# Substitutions in a minibinder against a transposase InsH domain protein

The target is a transposase InsH N-terminal domain-containing protein from Eubacteriales.

Target sequence: MRIWLFEVMFAVFRENTLHRQEKLFNNLSGMDPRYKKRLEESWAGLFYKHVFCQIDERLFSPLYSSDNGRPNFPINILVALEIIKHLKNFTDEVLFDAFAYDFQISYALGLRNIGERYFARRTFYDFRARLYQYTLEHTPRKEV

Starting binder sequence: SEEIIVRYKSKDGKFILSLFYRDGVLYKRLERPDGVKEQRIPELLKEYIIMFMEFATKDDFEKQ

Computed backbone of the complex, before any changes:
Amino acid sequence: MRIWLFEVMFAVFRENTLHRQEKLFNNLSGMDPRYKKRLEESWAGLFYKHVFCQIDERLFSPLYSSDNGRPNFPINILVALEIIKHLKNFTDEVLFDAFAYDFQISYALGLRNIGERYFARRTFYDFRARLYQYTLEHTPRKEV
Amino acid sequence: SEEIIVRYKSKDGKFILSLFYRDGVLYKRLERPDGVKEQRIPELLKEYIIMFMEFATKDDFEKQ
């Protein structure tokens, strides 16, 4: 059985972030090939390849129908963070720390250097509020 | 009542993972020997959750 399935869907703990020396290109460049392969085969590698890379930002444009309040932070990363929260069963505090300091989370989001992106918590909370209040009002439904 | 979208049972029979609607609201549920956990999923994330579940359950679960 794949033990990481439970960690992804209803997670309790994370492993420690790999500590490494900074390289000219990115944090992946200095990683031992055995750890690099393990990362690619982990939940994070699978998430990146099969979920993150498949996010269609246009699906989320109705959340910002007038472009008013649209964030200056990538929407695909905000979407992916909310998905990871559900898959890993993180609190928001754990999620925010993981985004900032956990290379496995960074890798899942297509980020190849720890801490290379920043968002204000308000940006994420506003996104979530819109996401949870979304209805199918813009998609006609047959009534019986 | 609940409308099941996908359900997976682990090969050892101990875990059931499902995605379902209850009163028009989307939920995920994990049933394990020591308890049951449910969480609401925003509708717009439905297809991404399905996509990951299909891949993540490939080796250790059987689709019901």
């Amino acid at each position: 059985m794949r033990i990481w399935l439970f960690e992804v869907m209803f997670a309790v703990f994370r492993e420690n972030t790999l500590h490494r020396q900074e390289k000219l290109f990115n944090n992946l460049s200095g990683m031992d090939p055995r750890y690099k392969k393990r990362l690619e085969e982990s939940w994070a590698g699978l998430f990146y390849k099969h979920v993150f890379c498949q996010i269609d930002e246009r699906l989320f444009s109705p959340l910002y129908s007038s472009d008013n309040g649209r964030p200056n932070f990538p929407i695909n990363i905000l979407v992916a963070l909310e998905i990871i929260k559900h898959l890993k069963n993180f609190t928001d505090e754990v999620l925010f720390d993981a985004f900032a300091y956990d290379f496995q989370i960074s890798y899942a989001l297509g980020l190849r250097n720890i801490g290379e992106r920043y968002f204000a918590r308000r940006t994420f909370y506003d996104f979530r509020a819109r996401l949870y209040q979304y209805t199918l009002e813009h998609t006609p439904r047959k009534e019986v | 009542s609940e409308e099941i979208i996908v359900r997976y049972k682990s090969k050892d029979g101990k875990f059931i993972l499902s995605l379902f609607y209850r009163d028009g609201v989307l939920y995920k549920r994990l049933e394990r020997p020591d308890g049951v956990k449910e969480q609401r999923i925003p509708e717009l994330l439905k297809e991404y959750i399905i996509m990951f579940m299909e891949f993540a359950t490939k080796d250790d679960f059987e689709k019901q």

All structures and binding effects described here are computed, and none has been tested by experiment.

## 1. Binder positions 39 and 55

Together, Q39->L in strand 4 and F55->Y in the helix are predicted to be tolerated, and the starting design remains the best so far. The binder shifts, and L39 only grazes target H86, much as the glutamine did. Y55 keeps the phenylalanine's contact with target H50 and adds a hydrogen bond to it, without a net predicted benefit.

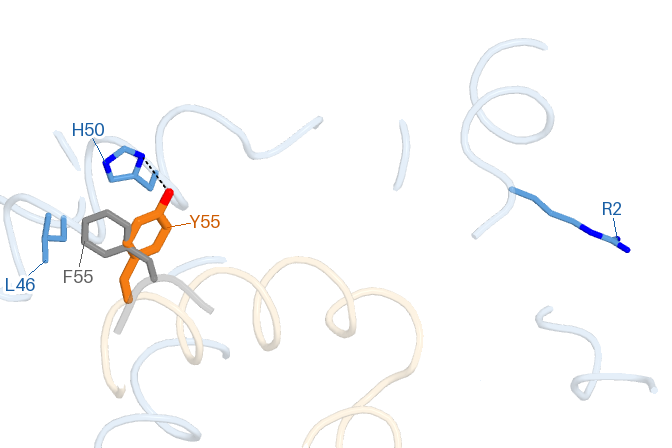
F55->Y near target L46 and H50, with the old side chain in gray, the new one in orange and target residues in blue. Only one of the repeated predictions is pictured each time, with dashes for its possible hydrogen bonds; the text goes by what most predictions agree on, which may be fewer bonds.

## 2. Binder positions 16 and 30

With I16->T in strand 2 and L30->K in strand 3, predicted binding is stronger, and this mutant becomes the best design so far. Binder position 16 has no stable target contact before or after. L30 lay against target F10, whereas in the shifted pose K30 meets target F6 and forms a salt bridge with target E7. Lysine can combine nonpolar packing with a terminal charge, which plausibly explains the gain, although it is not tested alone.

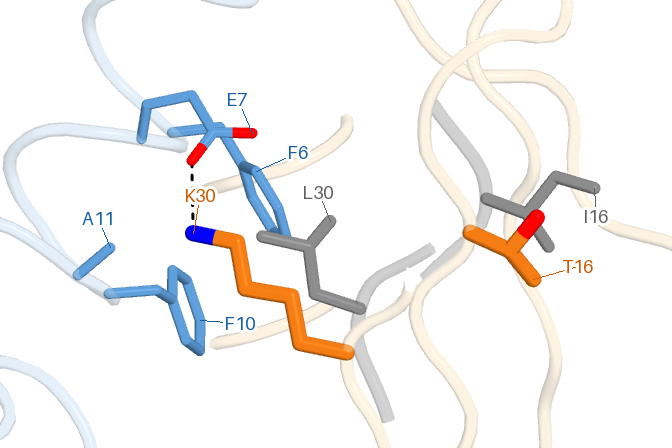
L30->K and I16->T, shown with target F6, E7 and F10.

## 3. Binder positions 3 and 40

The mutant carrying E3->H in strand 1 and R40->Y in strand 4 is predicted to bind far more weakly. Binder position 3 stays clear of the target. R40 donated a hydrogen bond to the backbone of target Y132, but the tyrosine merely rests against that residue. The pose also moves, separating binder L44 from target L63. The lost hydrogen bond is the likelier cause.

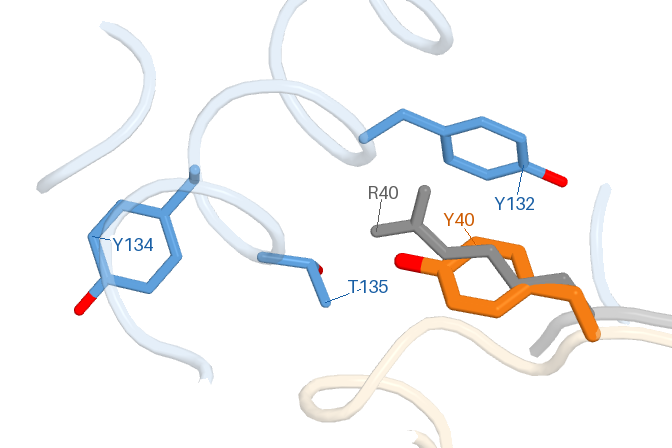
R40->Y beside target Y132, Y134 and T135.

## 4. Binder position 3

On its own, E3->D in strand 1 leaves predicted binding essentially unchanged and is not retained. The pose shifts, but neither acidic side chain holds a contact with the target, so shortening it probably matters little.

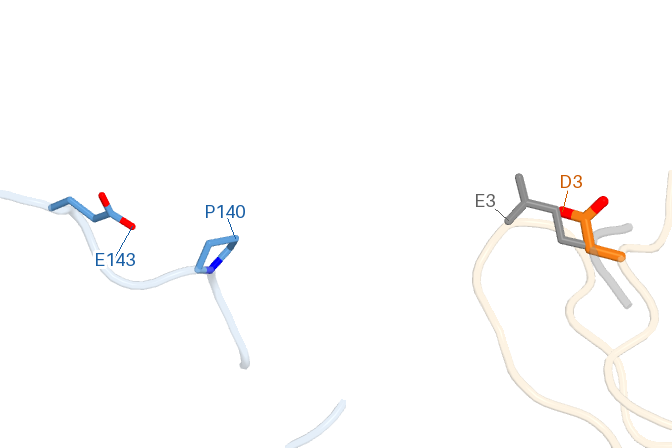
E3->D, shown with target P140 and E143.

## 5. Binder position 55

The helix substitution F55->K is predicted to be advantageous and joins the best design so far. Lysine lies against target H50 as phenylalanine did, so an aromatic ring is not required there. As the binder repositions, its M51 reaches target H50, its A56 meets target L46, and the backbone of its R40 hydrogen-bonds to target Y132. The benefit may come from this altered fit more than from the lysine's own contact.

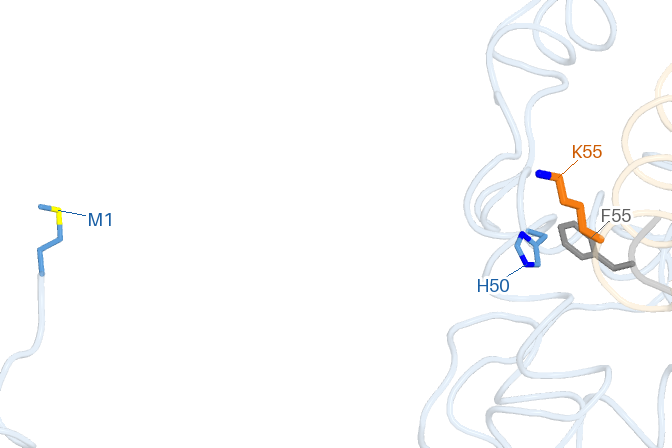
F55->K near target M1 and H50.

## 6. Binder positions 23, 25, 28 and 48

Combining D23->E in a loop, V25->I and K28->R in strand 3, and Y48->W in the helix gives a large predicted loss. Binder positions 23 and 25 give up only marginal contacts. K28 had hydrogen bonds to target N89 and the backbone of target H86, which R28 exchanges for packing against target L87. W48 keeps the tyrosine's nonpolar partners, target V51, I55, F60 and I83, and adds target L59, but loses the hydrogen bond to the backbone of target D56. Binder R40 also loses its bonds to target Y132. Extra nonpolar contact apparently cannot replace these polar links.

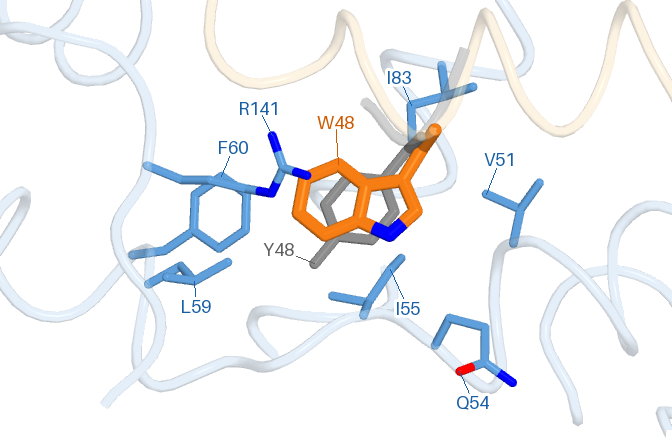
Y48->W among target V51, I55, L59, F60 and I83.

## 7. Binder position 44

By itself, L44->D in the helix is predicted to be severely damaging. The leucine sat against target F60, L131 and Y134, while the mutant cannot be placed reliably on the target. Burying a carboxylate among these largely nonpolar side chains would strip it of water and sacrifice the leucine's packing, a likely reason for the loss.

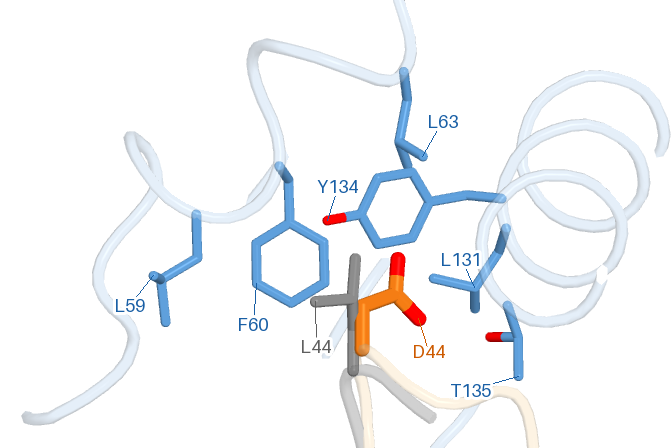
L44->D overlaid on the earlier design's pose, with target F60, L131 and Y134.

## 8. Binder positions 39, 43, 44 and 48

Q39->M in strand 4, with E43->Y, L44->R and Y48->R in the helix, is expected to give a much weaker binder. No dependable complex emerges. Previously, binder Q39 hydrogen-bonded to target H86, binder E43 lay against target T135, and binder L44 and Y48 flanked target F60. Placing arginines on that hydrophobic surface is probably costly, though the individual effects cannot be separated.

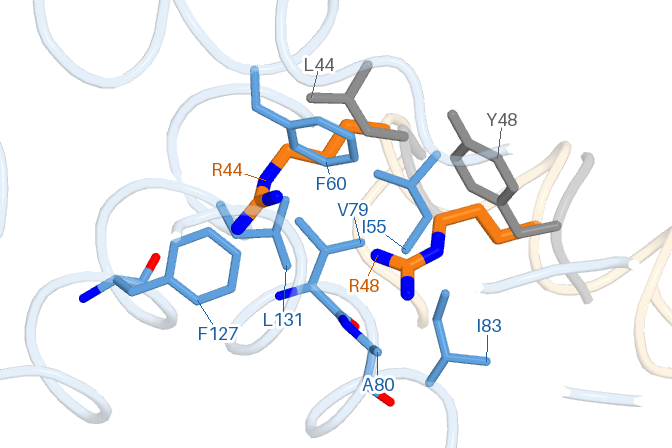
Y48->R and L44->R overlaid on the earlier design's pose, with target I55, F60, I83 and L131.

## 9. Binder positions 39, 42, 48 and 55

Predicted binding is far weaker with Q39->V in strand 4, P42->S in the following loop, and Y48->F and K55->A in the helix. The binding mode becomes uncertain. Valine and phenylalanine lack the polar groups that bonded to target H86 and the backbone of target D56. Alanine offers less surface to target H50, and serine replaces a proline that touched target L131 and Y132. Any of these changes could contribute.

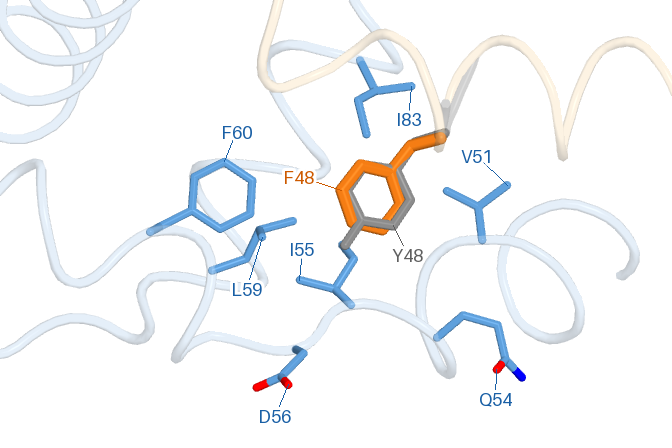
Y48->F with target V51, I55, D56, F60 and I83.

## 10. Binder positions 15, 28, 42 and 60

F15->Q in strand 2, K28->I in strand 3, and the loop substitutions P42->S and D60->E give a predicted gain, and all are carried into the best design so far. Binder positions 15 and 60 remain out of steady contact. S42 preserves the proline's packing against target L131 and Y132 and hydrogen-bonds to target T135, while the backbone of binder E43 loses its bond to that threonine. I28 gives up the hydrogen bonds to target N89 and the backbone of target H86, but binder K30 takes them over. This rearrangement may underlie the gain, and it shows that S42 does not by itself account for the loss in mutant 9.

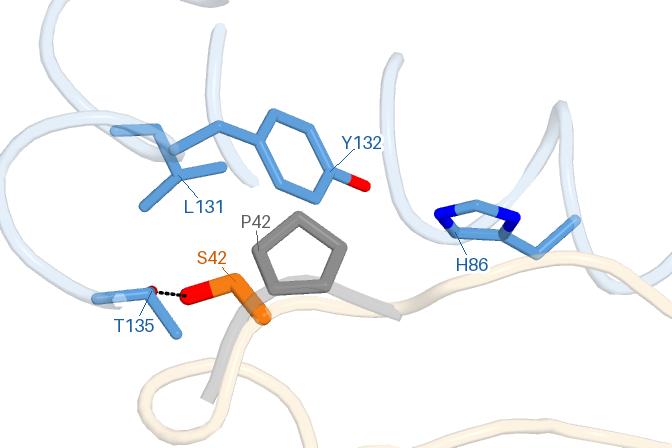
P42->S beside target L131, Y132 and T135.

## 11. Binder positions 41, 45, 48 and 55

The loop substitution I41->V, together with L45->K, Y48->F and K55->Y in the helix, is predicted to be highly damaging. The mutant has no well-defined position on the target. Binder I41 and K55 had touched target H86 and H50, respectively, and L45 had nestled among target F60, E82, I83 and L131. Despite the nearby glutamate, that site is mostly nonpolar and may reject lysine. F48 also lacks the hydroxyl needed to bond to the backbone of target D56.

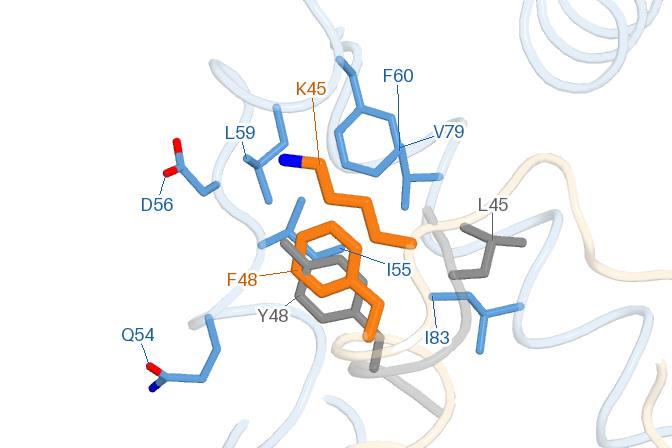
Y48->F and L45->K overlaid on the earlier design's pose, with target D56, F60, V79 and I83.

## 12. Binder positions 32 and 45

A mutant with R32->H in strand 3 and L45->F in the helix is predicted to bind more weakly. Binder position 32 loses only a faint contact with target N89. Compared with leucine, F45 reaches target V79 but leaves target I83. Binder I49 gains contact with target L87, while K30 loses packing against target N89 and R40 loses contact with target Y132. The larger ring may be unsettling its neighbors.

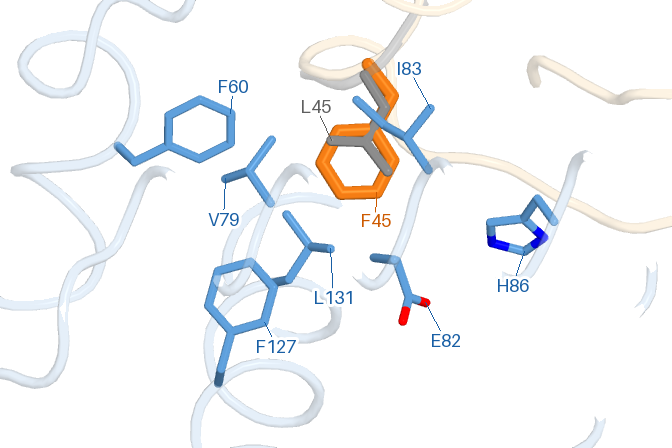
L45->F among target F60, V79, E82, I83 and L131.

## 13. Binder positions 32, 39, 44 and 48

A large predicted loss follows R32->K and Q39->V in the strands, combined with L44->Q and Y48->F in the helix. The modeled complex is too uncertain to assign contacts. Binder R32 was peripheral, but the other substitutions remove the groups that bonded to target H86 and D56 and bring a polar amide toward target F60 and L131. The outcome is consistent with a need for hydrophobicity at binder position 44, without isolating it.

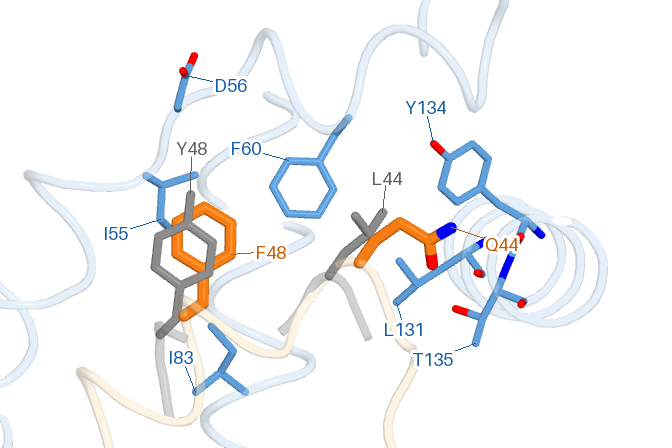
Y48->F and L44->Q overlaid on the earlier design's pose, with target D56, F60, L131 and Y134.

## 14. Binder position 39

Q39->N in strand 4 is predicted to be tolerated but brings no advantage and is not kept. The shorter amide loses the hydrogen bond to target H86, and binder S42 slips off target Y132. The glutamine's bond therefore seems dispensable.

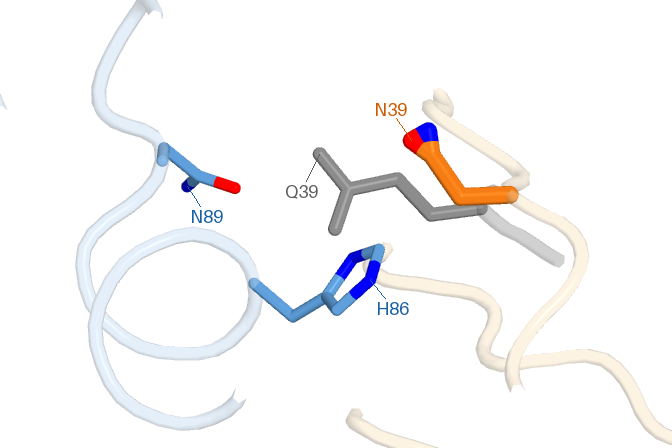
Q39->N near target H86 and N89.

## 15. Binder positions 44 and 52

With L44->I and F52->L, both in the helix, the mutant is expected to be a much weaker binder. I44 retains target F60 and Y134 but loses L131, and L52 retains target F47, V51 and L87 but loses W43. Binder Y48 trades target V51 for L59, and binder M51 and A56 part from target H50 and L46. Both replacements are hydrophobic, so side-chain shape and size appear to matter at one or both positions.

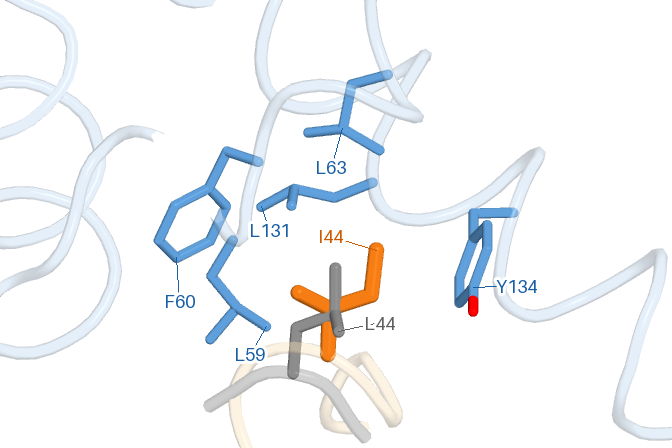
L44->I with target F60, L131 and Y134.

## 16. Binder positions 23, 41, 43 and 45

Predicted binding is weaker when the loop substitutions D23->E and I41->L accompany E43->D and L45->Y in the helix. Binder positions 23 and 43 change only fleeting contacts, and L41 still touches target H86. Like phenylalanine, Y45 exchanges target I83 for V79, and binder K30 and R40 again lose contacts with target N89 and Y132. The recurring pattern suggests that an aromatic ring fits less well than leucine.

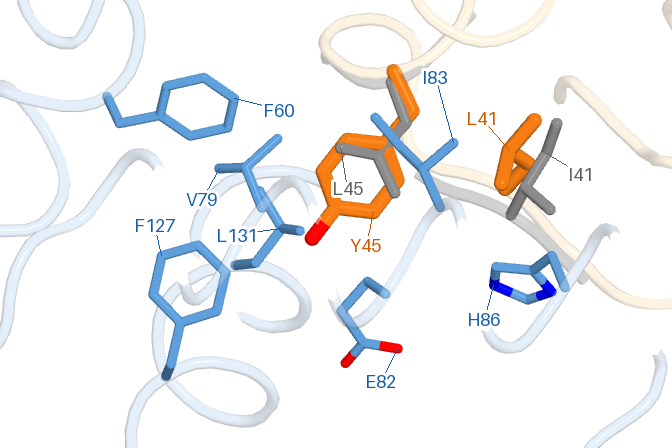
L45->Y and I41->L, shown with target F60, V79, I83, H86 and L131.

## 17. Binder positions 41 and 48

Pairing I41->Y in the loop with Y48->V in the helix is predicted to be strongly damaging, and no credible binding mode remains. Valine is probably too short to span target V51, I55, F60 and I83, and its side chain cannot bond to the backbone of target D56. The bulkier Y41 could also crowd target H86.

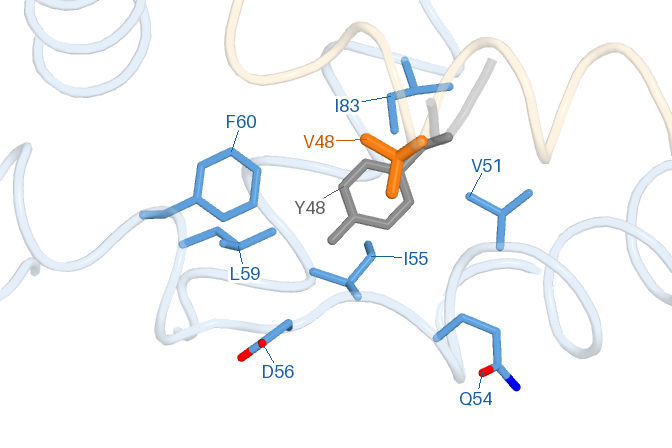
Y48->V overlaid on the earlier design's pose, with target V51, I55, D56, F60 and I83.

## 18. Binder positions 42 and 55

S42->E in the loop and K55->R in the helix yield a mutant predicted to bind far more weakly. Its placement is unresolved. The serine fitted against target L131 and Y132 while bonding to target T135, and a longer, charged glutamate may not suit that space. R55 conserves the charge beside target H50 and seems a less likely cause, though it is not tested separately.

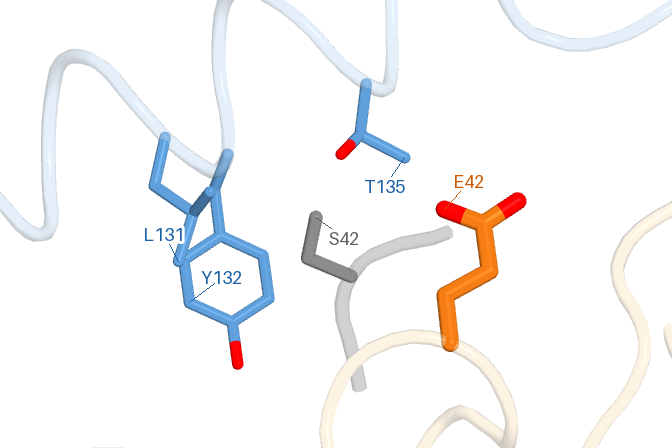
S42->E overlaid on the earlier design's pose, with target L131, Y132 and T135.

## 19. Binder position 56

The single helix substitution A56->E produces a predicted loss. Alanine sat against target L46, whereas glutamate only brushes target W43 and L46. A new hydrogen bond from binder Q39 to target N89 does not compensate. A small nonpolar group probably suits this hydrophobic surface better than a charge.

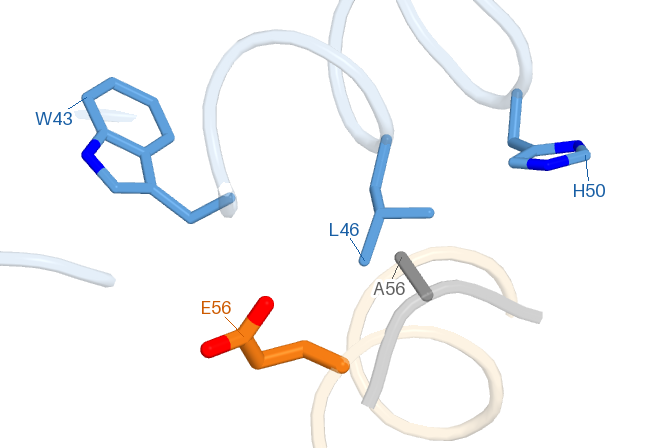
A56->E near target W43, L46 and H50.

## What the predictions favor

The best design overall is mutant 10, which carries F15->Q, I16->T, K28->I, L30->K, P42->S, F55->K and D60->E. It has a confidently modeled interface and is predicted to bind much more tightly than the starting design.

Final binder sequence: SEEIIVRYKSKDGKQTLSLFYRDGVLYIRKERPDGVKEQRISELLKEYIIMFMEKATKDEFEKQ

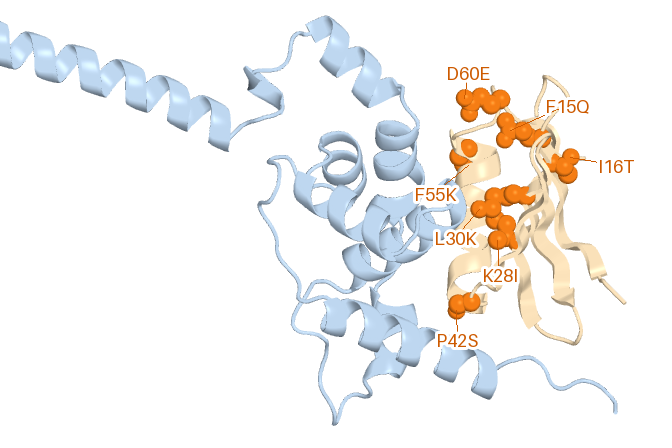
The final complex, with the target in pale blue, the binder in pale orange and side chains that differ from the start as orange spheres.

The predictions favor a closely fitted hydrophobic face on the binder helix. Binder L44 covers target F60, L131 and Y134, and L45 meets target F60, E82, I83 and L131. Binder Y48 spans target V51, I55, F60 and I83 while bonding to the backbone of target D56, and F52 reaches target W43, F47, V51 and L87. Every mutant that alters these positions has weaker predicted binding, although only L44->D is isolated.

Around this core, the models favor binder K30 bonding to target H86 and N89, R40 against target Y132, a small S42 bonding to target T135, K55 beside target H50, and A56 against target L46. Binder position 39 is more permissive. The predictions argue against charge at binder positions 44 and 56 and, less directly, against charge at 42, 45 and 48, aromatic rings at 40 and 45, and a smaller side chain at 52. They also caution against replacing binder Y48, even with another aromatic residue.